The target was a PemK family transcriptional regulator: MKRGEIRWYIFRSPDKRRPVLILTRNEVIDHLNEIIVVPVTRTIRAITTEVVLTSDDGMPVTCALNFDHVSLAQRDRIRQTLCSLPESRWPEVRRALLVACGFVDQETR

The starting nanobody, numbered sequentially like the target, was: EVQLLESGGGEVQPGGSLRLSCAASGFTFSSYQMSWYRQAPGKQREWVSTINPEGNIVYAESVKGRFTISRDNAKNTLYLQMSSLRAEDTAVYYCAKLSDDDYFSSGDSYDYWGQGTLVTVKP

The predicted pose of the binder on its target:
């Protein structure tokens, strides 16, 4: 498991799974039972705390990372890697996280 | 049954404009996010833009500032106003009603696609 992987995550039941982006830093990720993740949603709100992902990113459909729902995921519910976030997308991820956490303004201009 | 019928495609010179329409039926149009996609020959299908039920909009970077998505919920119609067209915009354009089920592997909801309308930007 590495930071930047988008993996399947099992919620309450085996049939309830969603992709999550792994954010926990690699230095500690192998030692933690709870992992910082960002869930993927198919409902696009078109706000600055979302990052839209497409097939060019390796996603099966257009969807969005929802940084308003950054959470802890249980390691044993994190399953197969779906894709890895392309390096070119990390500036958008950083900005969305900082906006969601109140460190920067929602609008850039 | 869900039906999506695109129209408005055609040939245009570089820098020209076209307006695409998508007539929707068989579902409560105003309740669903709607999208445009496109596919050039020999390329994979590419997302263009999405408009949600609240009227919030997101564009692919390649079309931002040149294309405008809109919807008329009274007429069950999705629009794409394209301007400043370039050769790389040549593609079949598809209207899509994509599932909003966040549980990707367990949903029984289907994605629906129109038949497409061809846009050709001449050299």

All structures and binding outcomes here were computed, not measured.

The first variant combined Q33V, N52K, V58W and L98D. Binder Gln33 had hydrogen-bonded to the backbone of target Arg42 and Ile44, and binder Asn52 to that of Ile44. Binder Val58 had rested against target Ala46 and Val52, while binder Leu98 had no steady partner. The set appeared highly detrimental to predicted binding, and no reliable complex emerged. Lost hydrogen bonds or crowding by tryptophan could have been responsible.

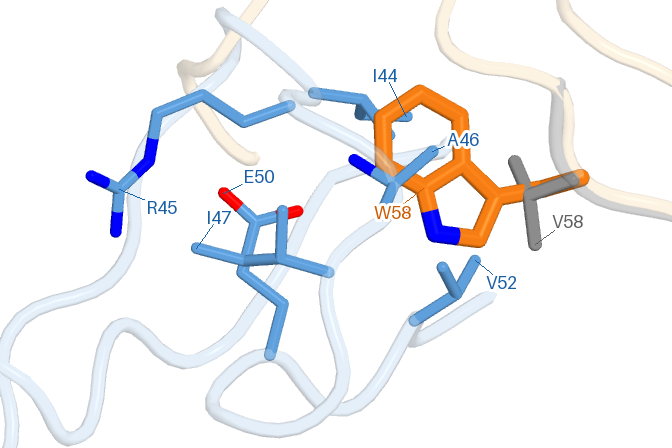
V58W is overlaid on the earlier pose near target Ile44, Ala46 and Val52, with the old side chain gray, the new one orange and target residues blue. In every panel, a dashed line is a polar contact in that particular model; the discussion ignores those that don't recur across predictions.

Y103N and F104W changed the binder's CDR3 loop, where Tyr103 had touched target Phe11 and Lys16 through Arg18, and Phe104 had sat among target Trp8, Pro19, Val40, Arg42 and Val61. This variant outperformed the starting design in the predictions and became the current lead. Binder Trp104 also reached target Arg18, Met59, Pro60 and Cys63, and binder Asn103 bonded to the backbone of target Arg17. Filling this largely hydrophobic pocket may have outweighed the loss of hydrogen bonds to target Thr41 and Thr62.

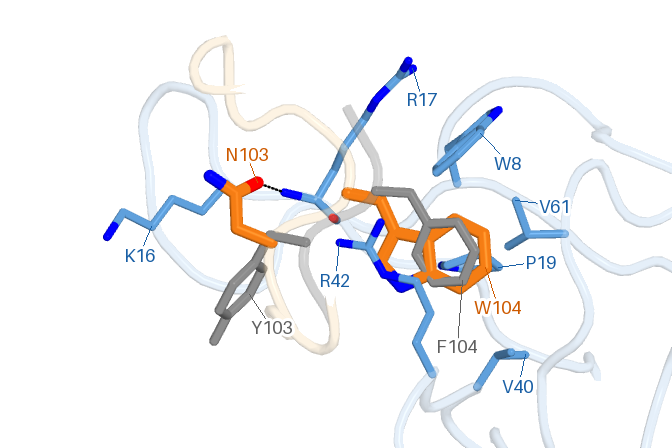
F104W and Y103N are shown with target Trp8, Arg17, Pro19 and Val61.

F29I and Q33T came with the reversions N103Y and W104F. Binder Phe29 had made no steady contact, whereas Gln33 had held the target backbone and the other two had lain in and beside the pocket. Together they severely impaired predicted binding, leaving no dependable pose. Since the restored pair had docked in the starting design, suspicion fell on the CDR1 mutations at 29 and 33.

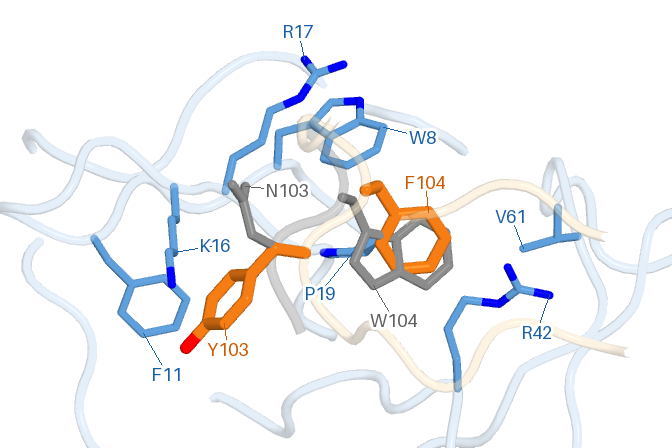
W104F and N103Y are shown with target Trp8, Phe11, Lys16 and Arg42.

N52R and D102G replaced binder Asn52, which now only grazed target Ile44 and Arg45, and binder Asp102, which had formed a salt bridge with target Arg18. The pair appeared very damaging to modelled binding, and the nanobody could not be placed confidently. Both mutations made it more positive, probably a poor match for this arginine-rich surface.

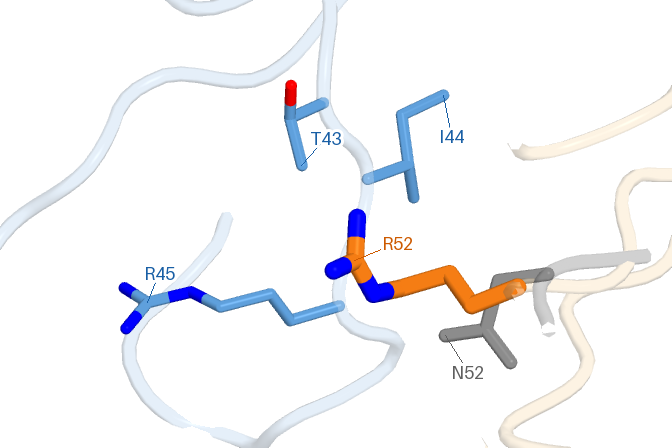
N52R is shown beside target Thr43, Ile44 and Arg45.

D101Q altered a binder residue whose backbone had bonded to target Arg42. The variant was predicted to fall far short of the current lead and had no trustworthy pose. Glutamine can offer the same backbone bond, so the contacts did not explain this, though the lost negative charge may have mattered.

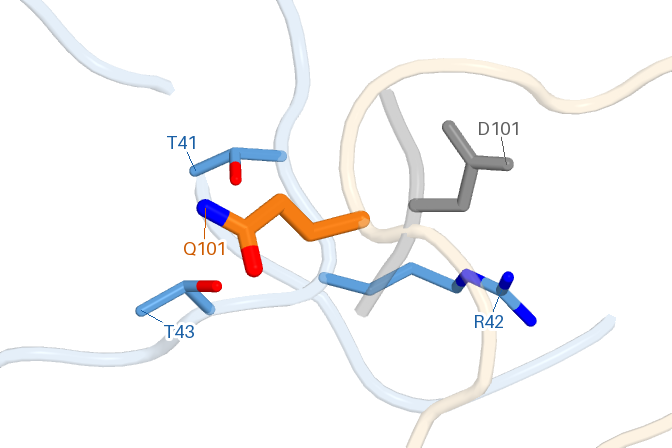
D101Q is shown beside target Thr41, Arg42 and Thr43.

N52E, N103D, W104Q and S105H changed the binder's lightly engaged Asn52, its pocket-filling Trp104, and Asn103 and Ser105, both of which had contacted target Arg17. They sharply weakened predicted binding, and no convincing complex formed. Putting polar glutamine in a hydrophobic pocket was a plausible cause, though not an isolated one.

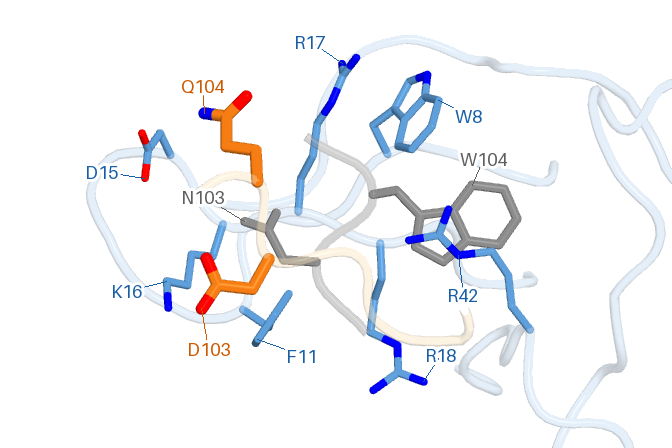
W104Q and N103D are overlaid on the earlier pose near target Trp8, Phe11 and Arg17.

Q33I, D102E, N103Y and W104F revisited the binder residues that had held the target's Arg42 and Ile44 backbone, Arg18, Phe11 and pocket, respectively. The combination appeared detrimental to computed binding. Binder Ile33 leaned on target Arg45 without glutamine's hydrogen bonds, binder Glu102 only brushed target Arg18, and binder Asn56 lost its bond to target Arg45. New packing on target Ile44 apparently could not replace these polar contacts.

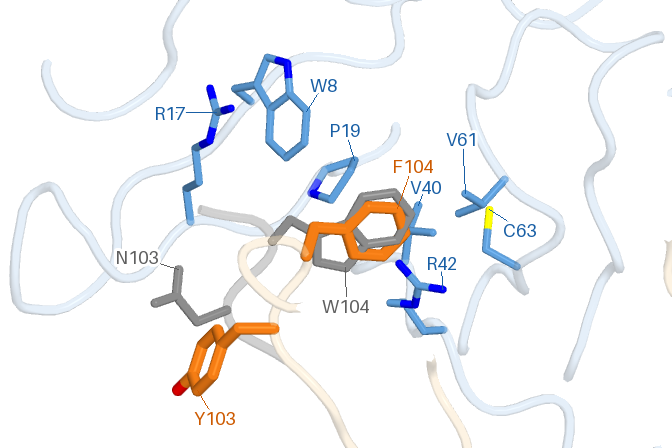
W104F and N103Y are shown with target Trp8, Pro19, Val40 and Cys63.

D102F alone replaced the binder aspartate paired with target Arg18. In the predictions, this variant underperformed the current lead. Binder Phe102 entered the target pocket around Trp8, Pro19 and Val40, while binder Trp104 lost its backbone bond with target Arg17 and its packing on Arg18 and Pro19. The two rings seemed to compete for one site, so a residue's gain came at its neighbor's expense.

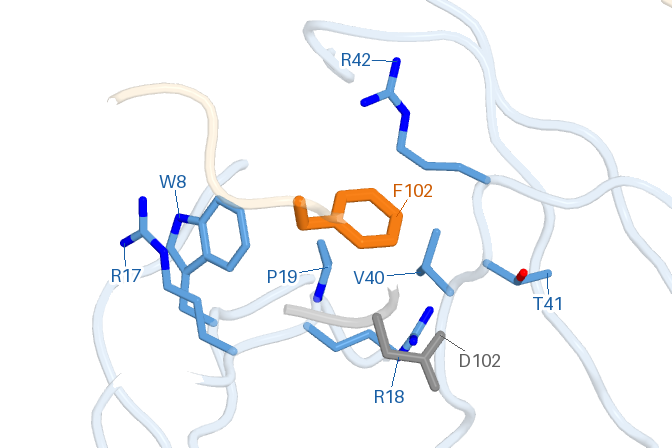
D102F is shown near target Trp8, Arg18 and Pro19, with the old binder overlaid on the new pose.

S99G, D102E, W104N and S105K altered residues that had, respectively, grazed target Arg42, paired with Arg18, filled the pocket and touched Arg17. They greatly impaired predicted binding, with no reliable pose. Asparagine probably left the pocket underfilled, and lysine may have been repelled by target Arg17.

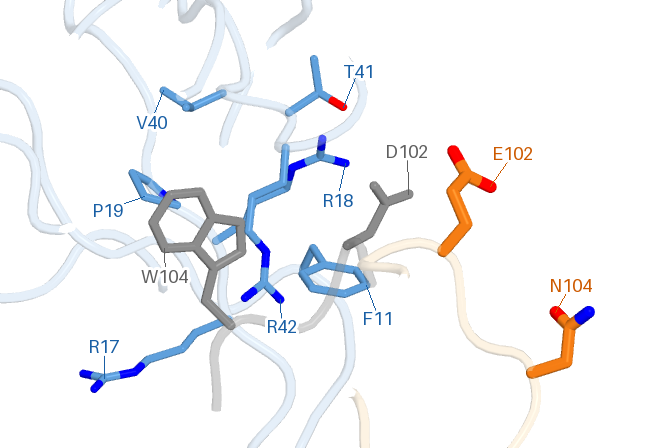
W104N and D102E are overlaid on the earlier pose near target Arg18, Pro19 and Val40.

D111Y replaced a binder aspartate that had paired with target Arg42 at the start but had no steady partner in the current lead. It appeared beneficial to predicted binding and was carried forward with Y103N and F104W. Binder Tyr111 settled against target Val61, and binder Leu98, Ser99 and Tyr110 engaged target Arg42, although binder Asn103 let go of target Lys16 and Arg17. Trading an idle charge for a ring likely extended the hydrophobic interface.

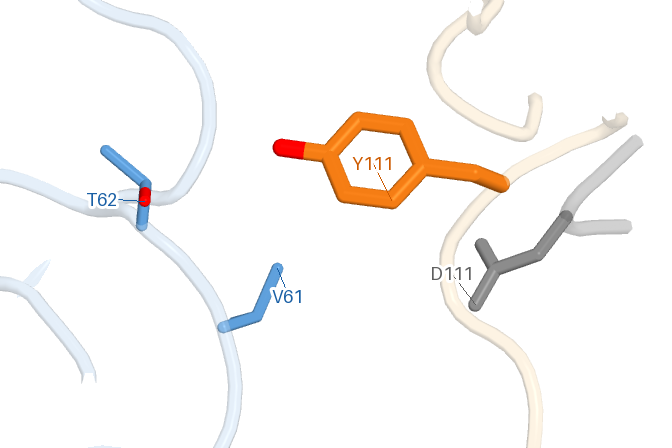
D111Y is shown beside target Val61 and Thr62.

Q33Y, D102S, N103F and Y111D came next. Binder Gln33 and Asn103 had both bonded to target Arg42, binder Asp102 had skimmed target Arg18, and binder Tyr111 had covered target Val61. The variant was computed to trail the current lead badly, and its placement was uncertain. Undoing the tyrosine gain while removing glutamine's hydrogen bonds probably contributed.

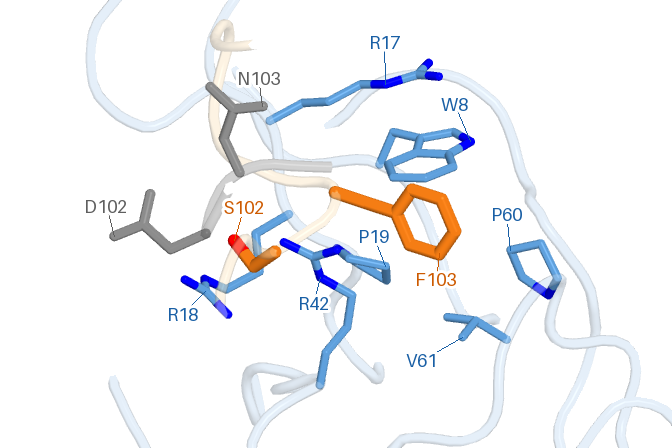
N103F and D102S are overlaid on the earlier pose near target Arg17, Arg18 and Arg42.

N56L, D101N, D102E and N103D changed binder Asn56, which had bonded to the backbone of target Arg45, and a CDR3 stretch running past target Arg42. The set markedly weakened predicted binding. Binder Leu56 touched target Ala46 instead, and binder Asp103 contacted target Lys16 and Arg17. In the binder, Glu102 made only glancing contacts, and Asn101 kept its backbone bond to target Arg42 while Ser99 lost its own bond. These modest shifts did not readily explain so large a drop.

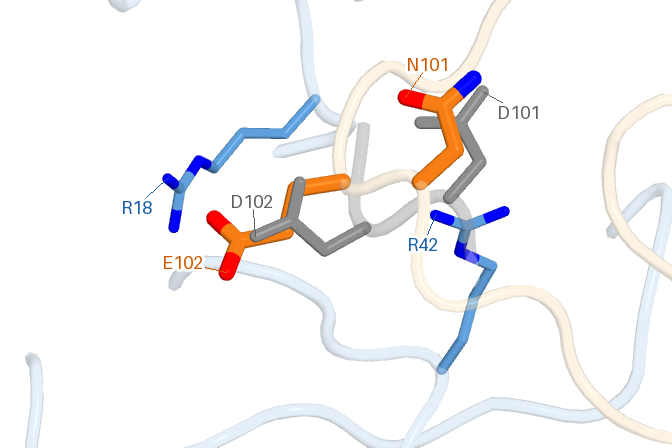
D101N and D102E are shown with target Arg18 and Arg42.

Q33D and W104F altered the binder's link to the target Arg42 and Ile44 backbone, along with its pocket residue. They appeared strongly detrimental to predicted binding, yielding no credible complex. Phenylalanine had occupied the pocket before, so the likelier culprit was aspartate, whose shorter side chain cannot donate hydrogen bonds as glutamine's does.

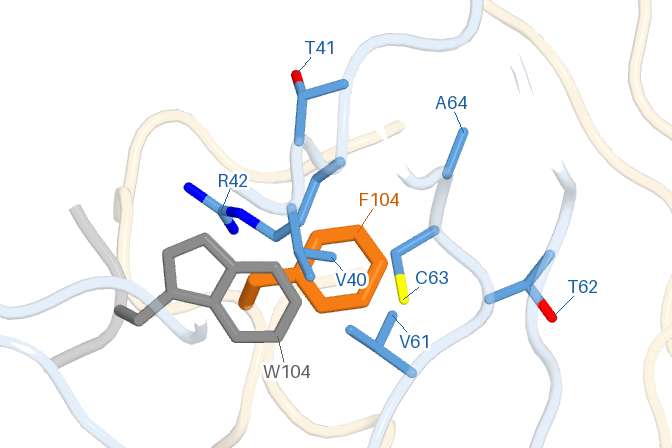
W104F is overlaid on the earlier pose near target Val40, Arg42, Val61 and Cys63.

N56G, N103Y, W104F and S106P replaced residues that had, respectively, bonded to target Arg45, bonded to Arg42, filled the pocket and grazed Arg17. This variant outperformed the current lead in the predictions and replaced it. Binder Tyr103 lay against target Phe11, Lys16 and Arg17, binder Phe104 took the pocket, and binder Pro106 met target Asp15 and Arg17. Binder Ser105 gained a bond to the backbone of target Asp15, and binder Asp108 a salt bridge with target Arg42. Because the same aromatic pair had featured in poorer variants, proline may have helped by stiffening the loop, but its effect was not isolated.

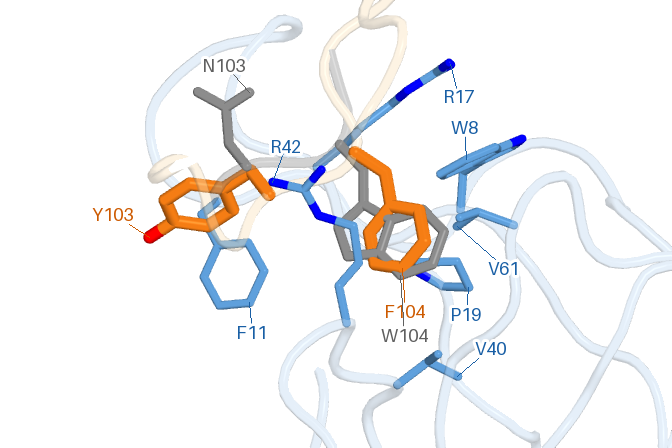
W104F and N103Y are shown with target Trp8, Phe11, Arg17 and Val61.

L98Q and D102L changed binder Leu98, which had rested on target Arg42, and binder Asp102, again paired with target Arg18. They hardly moved predicted binding, and the current lead stood. Binder Gln98 kept the packing and added a bond to the backbone of target Arg42, while the backbone of binder Leu102 bonded to target Arg18. These bonds, with another from binder Tyr37 to target Thr62, may have offset the lost salt bridge.

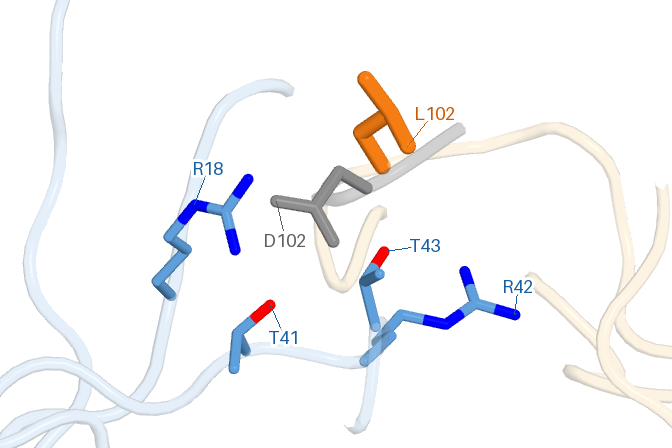
D102L is shown with target Arg18, Thr41, Arg42 and Thr43.

F104N and D108E replaced the binder's pocket ring and its salt-bridge partner for target Arg42. The pair appeared highly detrimental to modelled binding. Binder Asn104 merely skimmed target Arg17 and Arg42, and binder Glu108 found no steady partner. Emptying the pocket probably cost most, though the longer acid also failed to preserve the bridge.

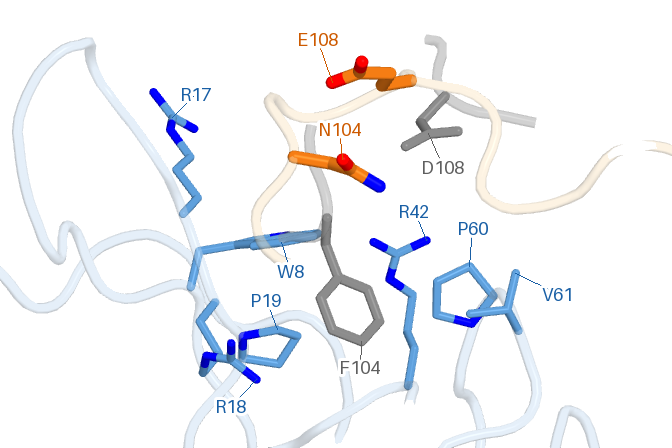
F104N and D108E are shown with target Trp8, Pro19, Arg42 and Val61.

The best design overall carried N56G, S106P and D111Y, with positions 103 and 104 back at their starting residues. It had a confidently modelled interface and was predicted to bind far better than the starting nanobody.

Its sequence was: EVQLLESGGGEVQPGGSLRLSCAASGFTFSSYQMSWYRQAPGKQREWVSTINPEGGIVYAESVKGRFTISRDNAKNTLYLQMSSLRAEDTAVYYCAKLSDDDYFSPGDSYYYWGQGTLVTVKP

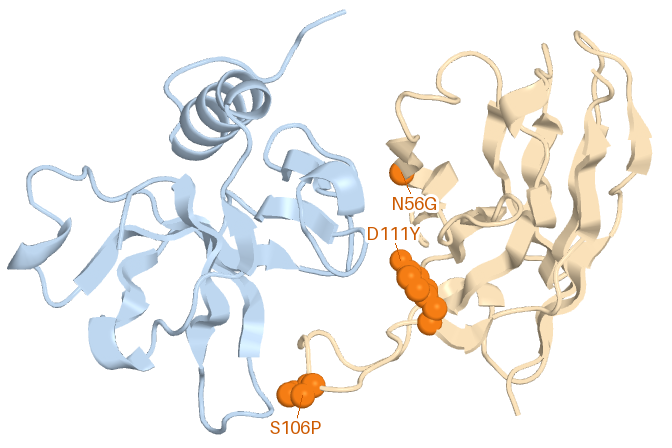
The whole final complex is shown with the target pale blue, the binder pale orange and side chains that differ from the start as orange spheres.

The predictions favored an aromatic residue at binder position 104, phenylalanine or tryptophan, in the pocket formed by target Trp8, Pro19, Val40 and Val61. They also favored binder Gln33 against the backbone of target Arg42 and Ile44: every variant replacing it fared worse, although it was never changed alone. Binder Tyr111 on target Val61 was the one gain traced to a single mutation.

Around these, the best design used binder Tyr103 and Pro106 to cover the target's Phe11 to Arg17 stretch, and the hydrophobic binder residues Trp47 and Val58 to cover target Val52. It kept aspartates at binder positions 101, 102 and 108 near the target's arginines, though 102 tolerated leucine alongside L98Q. The predictions argued against small polar side chains at 104, a competing ring at 102 and neutral amides at 101.